# An antibody Fv against a DUF937 domain-containing protein

The target is a DUF937 domain-containing protein from Acetobacteraceae, and the sequence used may represent one domain of it. The site comprises the N-terminal tail, the helix that follows, and a loop and helix much later in the chain.

Target sequence: MGLFNGISGLISGLAEGQPAGSLAEALEGSGISLSDLTQTLRQSDLGPHVASWLGAGENLPVSVEDVRQALGDPLVERIAAQFGIDTSAAAQLLAQHLPAAVSQAAPGDETTDDE

Starting Fv: VH: QVQLPESGPRLVKPSETLSLTCSVSGESVNNRTIIWTWIRQHPGKGLEWIGNIFLGEVTLYSPSLKTRLTISIDTSKNQFYLRLNSATAADTAVYYCARMNWERIAPRDLYFAMDVWGQGTTVTVSS VL: DIVMTQSPLSLPVTPGEPASISCRSSQSLVDDDGNNYFDWYLQKPGQSPQLLIYLASKRASGVPDRFSGSGSGTYFTLKISRVEAEDVGVYYCMQTWEGHQTFGQGTKVEIK

Predicted structure:
């Protein structure tokens, strides 16, 4: 996996206005889906944060440290390897992008409601 | 035409912080598809990658400098910065900023290369 | 860290003659699609480095076609078909495979 090879999909999608799909695509190949990450975070101390991201209001921010704690080092290391970056950069990227990506992937309360 | 002039003090005393500015013109530093980069070159030596900042605030640092290094962006001034704490004579070098721009190589893949470089600024760390 | 090893480190040339520089990486730089995460940069005397070749074989904008790059995986070559006086300088290979980008030591090309 080349430098930024895993990140290039994310950058490409952001350039085309697709934050949620972009993170899902960037995670492709690591065996981790955006829904798996969301479920892991929901079951962690970040459960209330995930609830805010899925809700209608403002997304609660998360820190790099909170993301590392909630996901655990083995998972962050796999994601870092997929992105072609170190674990610190991977955790920064996840903290920065997960709230918006989860929020945009969620079914909208105002447009369509189903499970 | 994108230009990346570097600026900052030419002389830094040992143990002080080396601080440099890259002023970006012809493009927004807030372009999230660009990877902003610092490189240095010691006297009579080759090129050494220092670190990147991308996606607005994600940083990747050279392992040898990581504990002393901070790279940051100021979108209001269209600049990005290098701070290297606890400078020593070993930090004496010409410092370059560079833009890593992309070319699409597959529907979901970009290749990045340093296609624009600043002119370089010489920093001497001397007791 | 990926170590990039250039050969030769000094290359005296005669204008009009061909020149060749090699670079070996300590691990493979090619992905499953055949893309090589490998660049060549040129630093002319008194100037900043400039991108010469990317993806191992693609010429950057404005680079004359006398420059060509080849190779895959762990071994890469830059060739100048007919050296000109303006081609003097230090040539660097660089890998963009992993997060710690690294350059070769440089090959100084100078007129005999």
């Amino acid at each position: 996996m080349g430098l930024f090879n895993g990140i290039s999909g994310l950058i490409s999608g952001l350039a085309e206005g697709q934050p949620a799909g972009s993170l899902a695509e960037a995670l492709e190949g690591s065996g981790i889906s955006l829904s798996d990450l969301t479920q892991t975070l929901r079951q962690s101390d970040l459960g209330p944060h995930v609830a805010s991201w899925l809700g209608a209001g403002e997304n609660l921010p998360v820190s790099v440290e909170d993301v590392r704690q909630a996901l655990g080092d083995p998972l962050v290391e796999r994601i870092a390897a997929q992105f072609g970056i170190d674990t610190s950069a991977a955790a920064q990227l996840l903290a920065q992008h997960l709230p918006a990506a989860v929020s945009q992937a969620a079914p909208g309360d105002e447009t369509t409601d189903d499970e | 035409q994108v230009q990346l002039p570097e600026s900052g003090p030419r002389l830094v005393k040992p143990s002080e912080t080396l601080s440099l500015t890259c002023s970006v013109s012809g493009e927004s530093v807030n372009n999230r598809t660009i990877i902003w980069t610092w490189i240095r070159q010691h006297p009579g030596k080759g090129l050494e990658w220092i670190g990147n900042i991308f996606l607005g605030e994600v940083t990747l640092y050279s392992p040898s400098l990581k504990t002393r290094l901070t790279i940051s962006i100021d979108t209001s001034k269209n600049q990005f910065y290098l701070r290297l704490n606890s400078a020593t004579a070993a930090d004496t070098a010409v410092y370059y900023c560079a833009r890593m721009n992309w070319e699409r190589i597959a529907p979901r893949d970009l290749y990045f290369a340093m296609d624009v470089w600043g002119q370089g600024t010489t920093v001497t760390v001397s007791s | 860290d990926i170590v990039m090893t250039q050969s030769p480190l000094s290359l005296p040339v005669t204008p009009g003659e061909p020149a060749s520089i090699s670079c070996r990486s300590s691990q493979s730089l090619v992905d499953d699609d055949g893309n090589n995460y490998f660049d060549w940069y040129l630093q002319k005397p008194g100037q900043s480095p400039q991108l010469l070749i990317y993806l191992a074989s693609k010429r950057a904008s404005g680079v004359p076609d006398r420059f060509s790059g080849s190779g895959s995986g762990t071994y890469f070559t830059l060739k100048i078909s007919r050296v000109e006086a303006e081609d003097v300088g230090v040539y660097y290979c660089m890998q963009t495979w992993e997060g710690h980008q690294t350059f070769g030591q440089g090959t100084k090309v100078e007129i005999k």

All structures and binding effects here are predicted by computation, and none is an experimental measurement. Residues are numbered sequentially along each chain, without an antibody numbering scheme.

In the starting design, CDR-H1 and CDR-H3 meet the early helix around target S8, I11 and A15. CDR-H2 reaches across to target Q92, L93 and Q96, while the light chain holds the tail, target M1 to N5. Each variant is built on the running best and compared with it.

## CDR-H2 and the charged edge of the site

The heavy F54Y/R104S variant is predicted to engage the target far less strongly than the starting design. Heavy F54 originally packs against target F4, while heavy R104 hydrogen bonds to target S12 and forms a salt bridge with E16. The variant yields no reliable complex, so its contacts are unknown. A hydroxyl added to a hydrophobic contact and the loss of a charge pair are both possible costs.

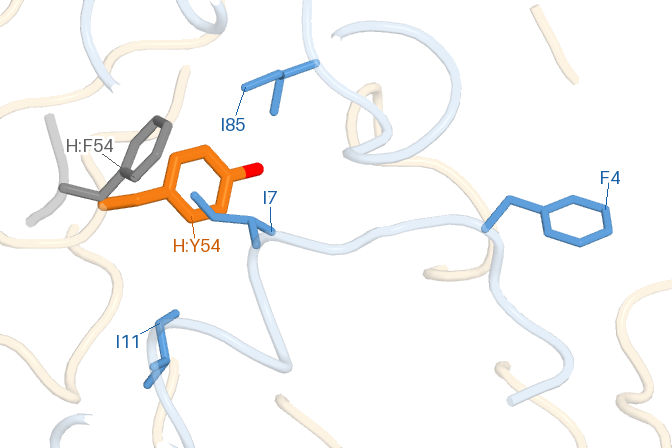
Heavy F54Y is shown with target F4, I7, I11 and I85, with the old side chain gray, the new one orange and target residues blue. Dashes in these pictures mark polar contacts in a single prediction; the text follows the consensus of the predictions, so the two can differ.

Heavy R104D/R108K is likely neutral for binding and is not kept. Heavy D104 gives up the bonds to target S12 and E16. Heavy K108 retains the salt bridge to target E25 but not the backbone hydrogen bond to G9. Heavy L60 and K66 also release target I85 and D86. The contacts do not explain this tolerance, but the E16 salt bridge appears dispensable in this setting.

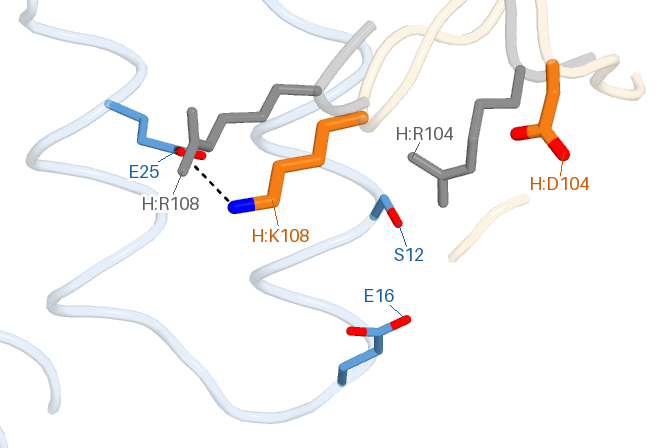
Heavy R104D and R108K are shown with target S12, E16 and E25.

In this model, heavy R32E/R108K with light Y37R appears to leave the Fv better at binding, and it becomes the running best. Heavy position 32 only grazes the target with either charge, and heavy K108 again pairs with target E25. Light R37 merely brushes target N5, where the tyrosine packed and hydrogen bonded. The gains lie elsewhere: heavy L55 adds packing on target I7 and a backbone hydrogen bond to H97, and the heavy P107 backbone bonds to target S12. The loops may sit more favorably, though no single mutation can be credited.

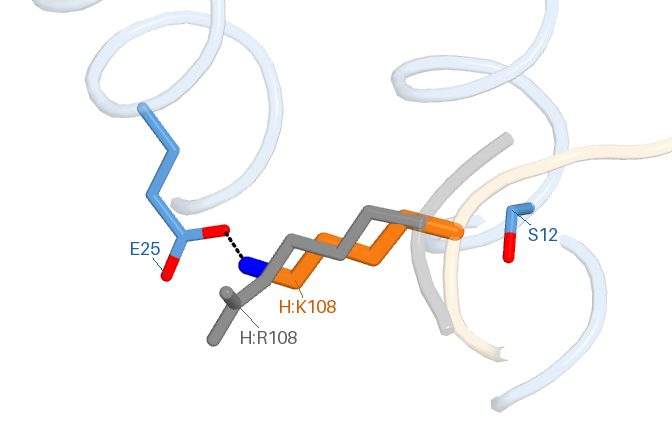
Heavy R108K is shown with target S12 and E25.

## The hydrophobic faces of the helices

Predicted binding after heavy F54Y/V58N with light R37K is much weaker. Heavy Y54 packs on target I7, as the phenylalanine does in the running best. Heavy N58 stays against target L93 and hydrogen bonds to its backbone and to Q96, but loses the valine's packing on A89 and Q92. Light K37 makes no stable contact, and the new contacts of heavy L55 and P107 disappear. Polar bonds seem a poor exchange for close packing here.

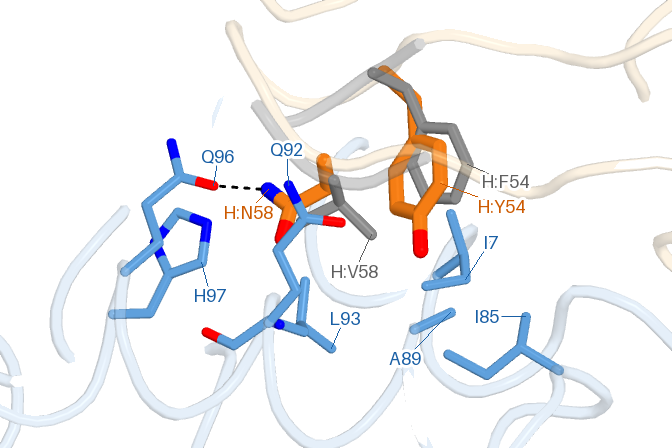
Heavy F54Y and V58N are shown with target I7, I85, A89, Q92, L93, Q96 and H97.

The computed binding of heavy E32N/V58I/W102V falls far below that of the running best. Heavy N32 remains peripheral. Heavy I58 keeps only target L93 from the valine's contacts, suggesting that shape matters here as well as hydrophobicity. The smaller heavy V102 loses the tryptophan's contact with target A15, and heavy T33 also comes away from the early helix.

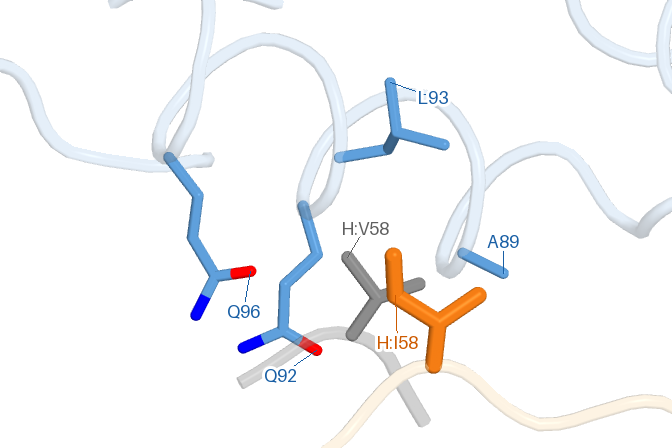
Heavy V58I is shown with target A89, Q92, L93 and Q96.

Heavy E32T/T33I/L55I is a probable impairment to binding. Heavy T32 still only skims the surface. Heavy I33 retains target A15 but loses I11 and L14. Heavy I55 moves from target I7 and L10 toward L14 and H97, keeping I11 but dropping the backbone bond to H97. Isoleucine branches closer to the backbone than leucine, which may hinder its reach between the helices.

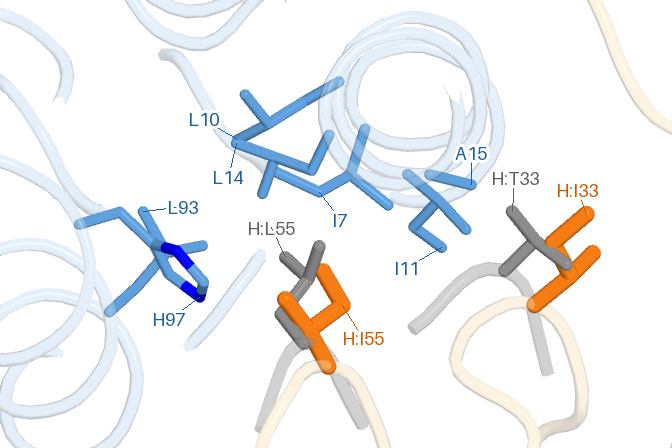
Heavy T33I and L55I are shown with target I7, L10, I11, L14, A15, L93 and H97.

The heavy L110S/F112V variant is expected to bind far less strongly than the running best. Both original side chains cover target I11, and heavy L110 also packs on target S12 and bonds to S8 through its backbone. Heavy S110 has no lasting contact, heavy V112 only grazes target S8, and the Fv shifts on the target. The two large hydrophobic residues probably anchor CDR-H3 together.

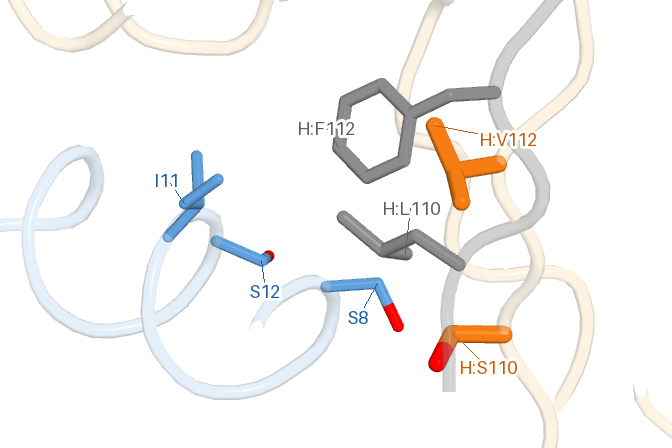
Heavy L110S and F112V are shown with target S8, I11 and S12.

Heavy F54K/L55I with light G99T is likely to be highly detrimental to binding. In the running best, heavy F54 and L55 share target I7, and light G99 lies at the margin of target L3 and F4. The variant cannot be placed with confidence. Putting a lysine charge against this nonpolar surface is a plausible cause, but its effect is not isolated.

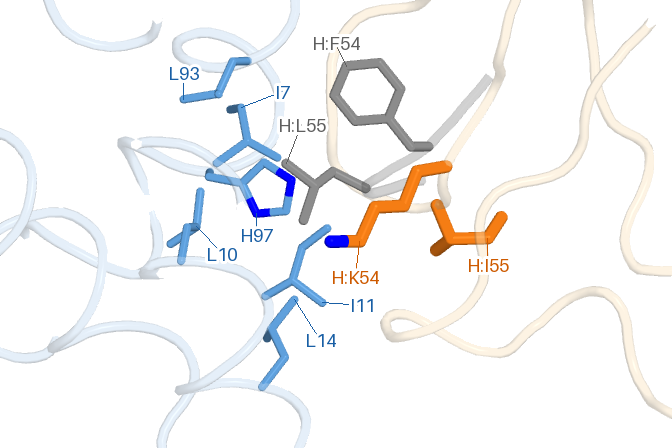
Heavy F54K and L55I, laid onto the earlier design's pose, are shown with target I7, L10, I11, L14, L93 and H97.

## The N-terminal tail and the polar contacts

Heavy L55N with light R37H/W97I appears, in the model, to leave the Fv worse at binding. Heavy N55 replaces packing on target I7, L10 and I11 with hydrogen bonds to Q96 and H97. Light H37 gains contact with target G2, but light I97 loses the tryptophan's packing on M1 and G2 and its backbone bond to L3. Heavy T59 also releases target Q92. The new polar bonds apparently do not repay these losses.

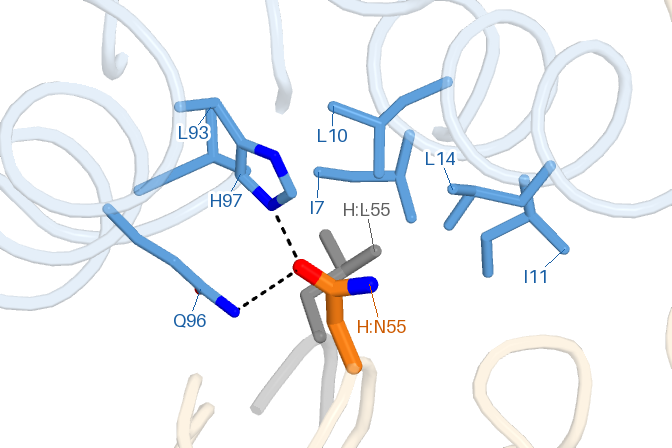
Heavy L55N is shown with target I7, L10, I11, L14, L93, Q96 and H97.

Binding after heavy T33M/T59W/R104Y is predicted to be much weaker, and no dependable pose emerges. Beforehand, heavy T33 fits against target I11, L14 and A15, heavy T59 hydrogen bonds to target Q92, and heavy R104 pairs with target E16. Enlarging both threonines may crowd the interface, while tyrosine cannot supply the salt bridge.

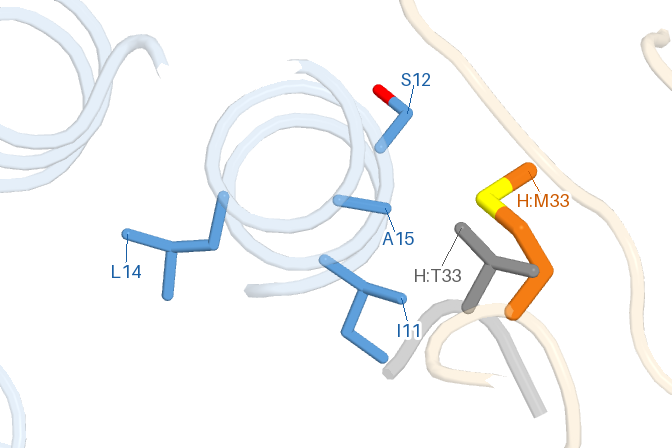
Heavy T33M is shown with target I11, S12, L14 and A15.

Heavy L55S/D109H with light W97L underperforms the running best by a wide margin in predicted binding. The mutations remove the leucine on target I7, L10 and I11, the aspartate bonded to target S8, and the tryptophan over target M1 and G2. The resulting complex is too uncertain to interpret, perhaps because three separate footholds change at once.

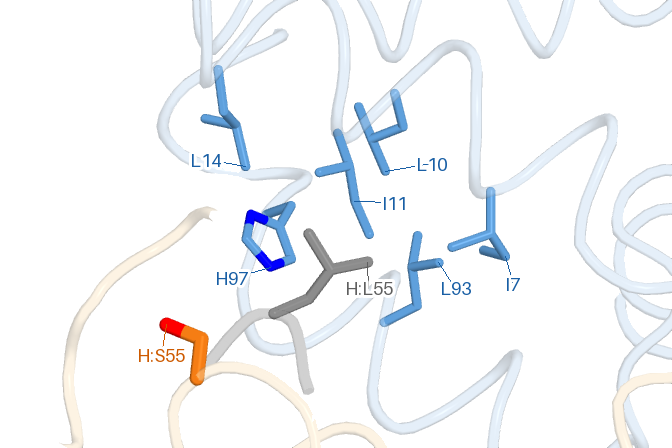
Heavy L55S, laid onto the earlier design's pose, is shown with target I7, L10, I11, L14, L93 and H97.

For heavy T59A/L110I with light Q101I, the prediction is a probable loss of binding. Heavy A59 keeps its backbone bond to target Q92 but lacks the hydroxyl for the side-chain bond. Heavy I110 still packs on the early helix, yet its backbone bond to target S8 is gone, as are the nearby bonds from heavy P107 and D109. Light I101 loses a marginal contact with target F4. Hydrophobic packing alone seems insufficient to hold CDR-H3 in its favored position.

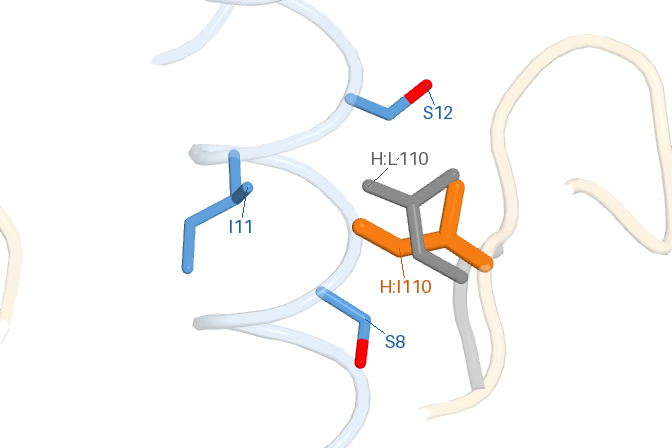
Heavy L110I is shown with target S8, I11 and S12.

The heavy N52H/T59E/K108H variant engages the target less strongly in the model than the running best does. Heavy H52 loses a faint contact with target F4, and heavy E59 retains only the backbone bond to target Q92. Heavy H108, shorter than lysine and mostly uncharged, forms no salt bridge with target E25. The lost polar interactions may account for the decline.

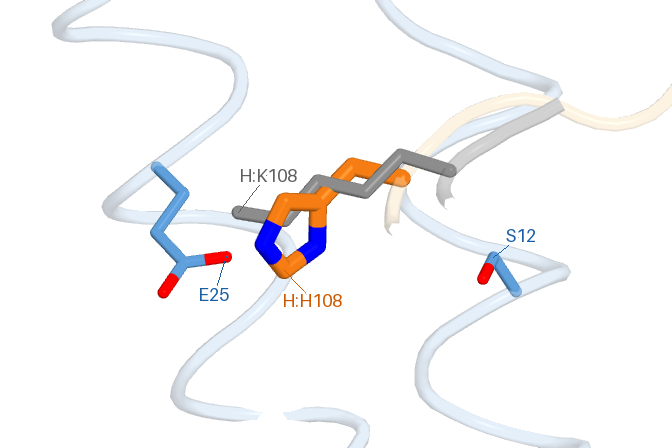
Heavy K108H is shown with target S12 and E25.

## CDR-L3 and the periphery of the site

Heavy P107R with light G99W is likely beneficial for binding and becomes the running best. Heavy R107 loses the backbone bond to target S12 and only brushes S12 and E16. Light W99 packs on target I85 and D86, a loop the glycine did not reach. This added surface is the more evident explanation, although the two mutations are not tested separately.

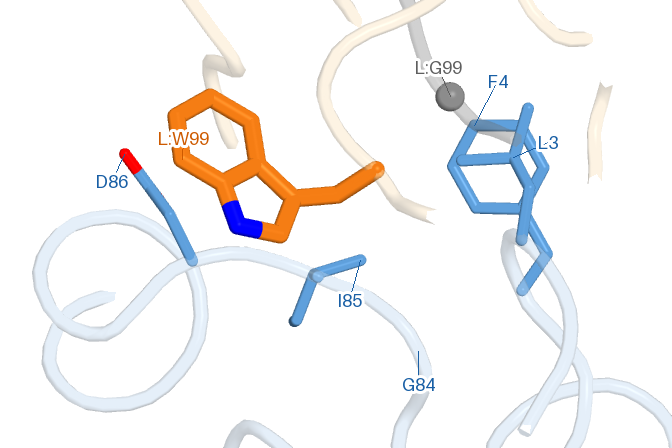
Light G99W is shown with target L3, F4, G84, I85 and D86.

In this model, heavy I34K/E103D/A113F appears to improve binding, and it is carried forward. None of these positions steadily contacts the target before or after mutation. Heavy F112 gains packing on target S8, while light W97 loses its backbone bond to target L3. These changes do not explain the result; an indirect effect on loop shape is possible.

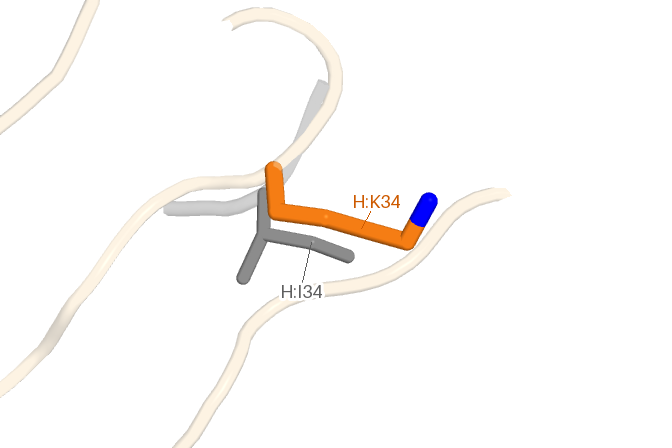
Heavy I34K is shown, with no target residue close enough to be drawn.

Computed binding after heavy N52P with light R37G/T96M is weaker. In this running best, light R37 packs on target G2 and hydrogen bonds to the backbone of L3, and glycine does neither. Light M96 packs on target L3 and F4 but loses the threonine's backbone bond to L3. Heavy P52 makes no stable contact, and heavy I35, F54 and L60 all release target F4. The tail appears less securely seated.

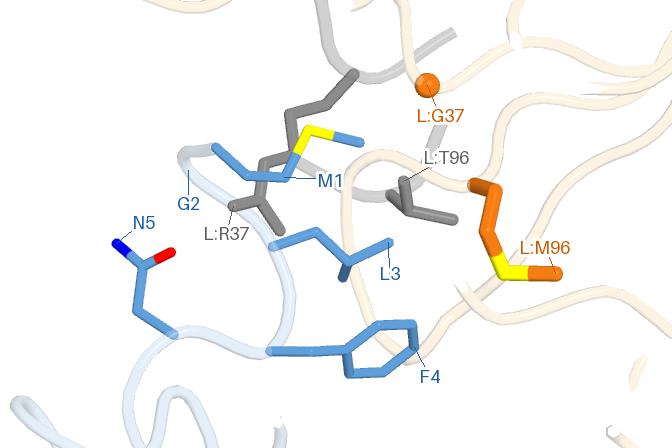
Light R37G and T96M are shown with target M1, G2, L3, F4 and N5.

The predicted binding of heavy T33Y/T59V/R104M falls well short of the running best, by a large margin. Heavy Y33 keeps target A15 but trades I11 for S12. Heavy V59 lacks the hydroxyl that bonds to target Q92, and heavy M104 leaves target S12 and E16. Heavy L55 also slips off target I7 and L10, suggesting that the bulky tyrosine may disturb neighboring packing.

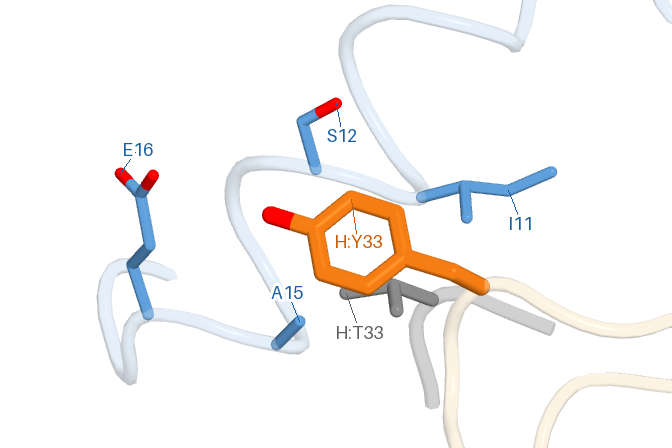
Heavy T33Y is shown with target I11, S12, A15 and E16.

## The interface as a whole

The best design overall carries heavy R32E/I34K/E103D/P107R/R108K/A113F and light Y37R/G99W. It is predicted to bind far better than the starting Fv, with a confidently modelled interface.

Final Fv: VH: QVQLPESGPRLVKPSETLSLTCSVSGESVNNETKIWTWIRQHPGKGLEWIGNIFLGEVTLYSPSLKTRLTISIDTSKNQFYLRLNSATAADTAVYYCARMNWDRIARKDLYFFMDVWGQGTTVTVSS VL: DIVMTQSPLSLPVTPGEPASISCRSSQSLVDDDGNNRFDWYLQKPGQSPQLLIYLASKRASGVPDRFSGSGSGTYFTLKISRVEAEDVGVYYCMQTWEWHQTFGQGTKVEIK

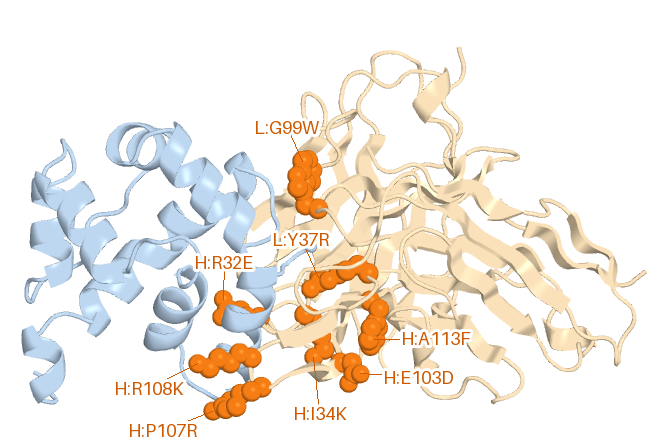
The whole final complex is shown with the target pale blue, the binder pale orange and side chains that differ from the start as orange spheres.

Because every variant combines mutations, preferences at individual positions remain inferences. The predictions favor hydrophobic cover for target F4, I7, L10, I11 and L93, supplied by phenylalanine at heavy 54 and 112, leucine at heavy 55 and 110, and valine at heavy 58. They favor a compact threonine at heavy 33 against the early helix, and another at heavy 59 to hydrogen bond with target Q92.

At the edges, the predictions favor lysine or arginine at heavy 108 opposite target E25. Arginine at heavy 104 suits target E16, although one variant loses it without a net cost. In the light chain, R37, T96 and W97 hold the tail through packing and bonds to its backbone, and a large aromatic at position 99 covers target I85 and D86.

The predictions argue against polar or smaller residues in the hydrophobic center, added bulk at heavy 33, and loss of the heavy 59 hydroxyl. Even conservative changes, such as phenylalanine to tyrosine at heavy 54 or isoleucine at heavy 55, 58 or 110, occur only in variants expected to bind less well.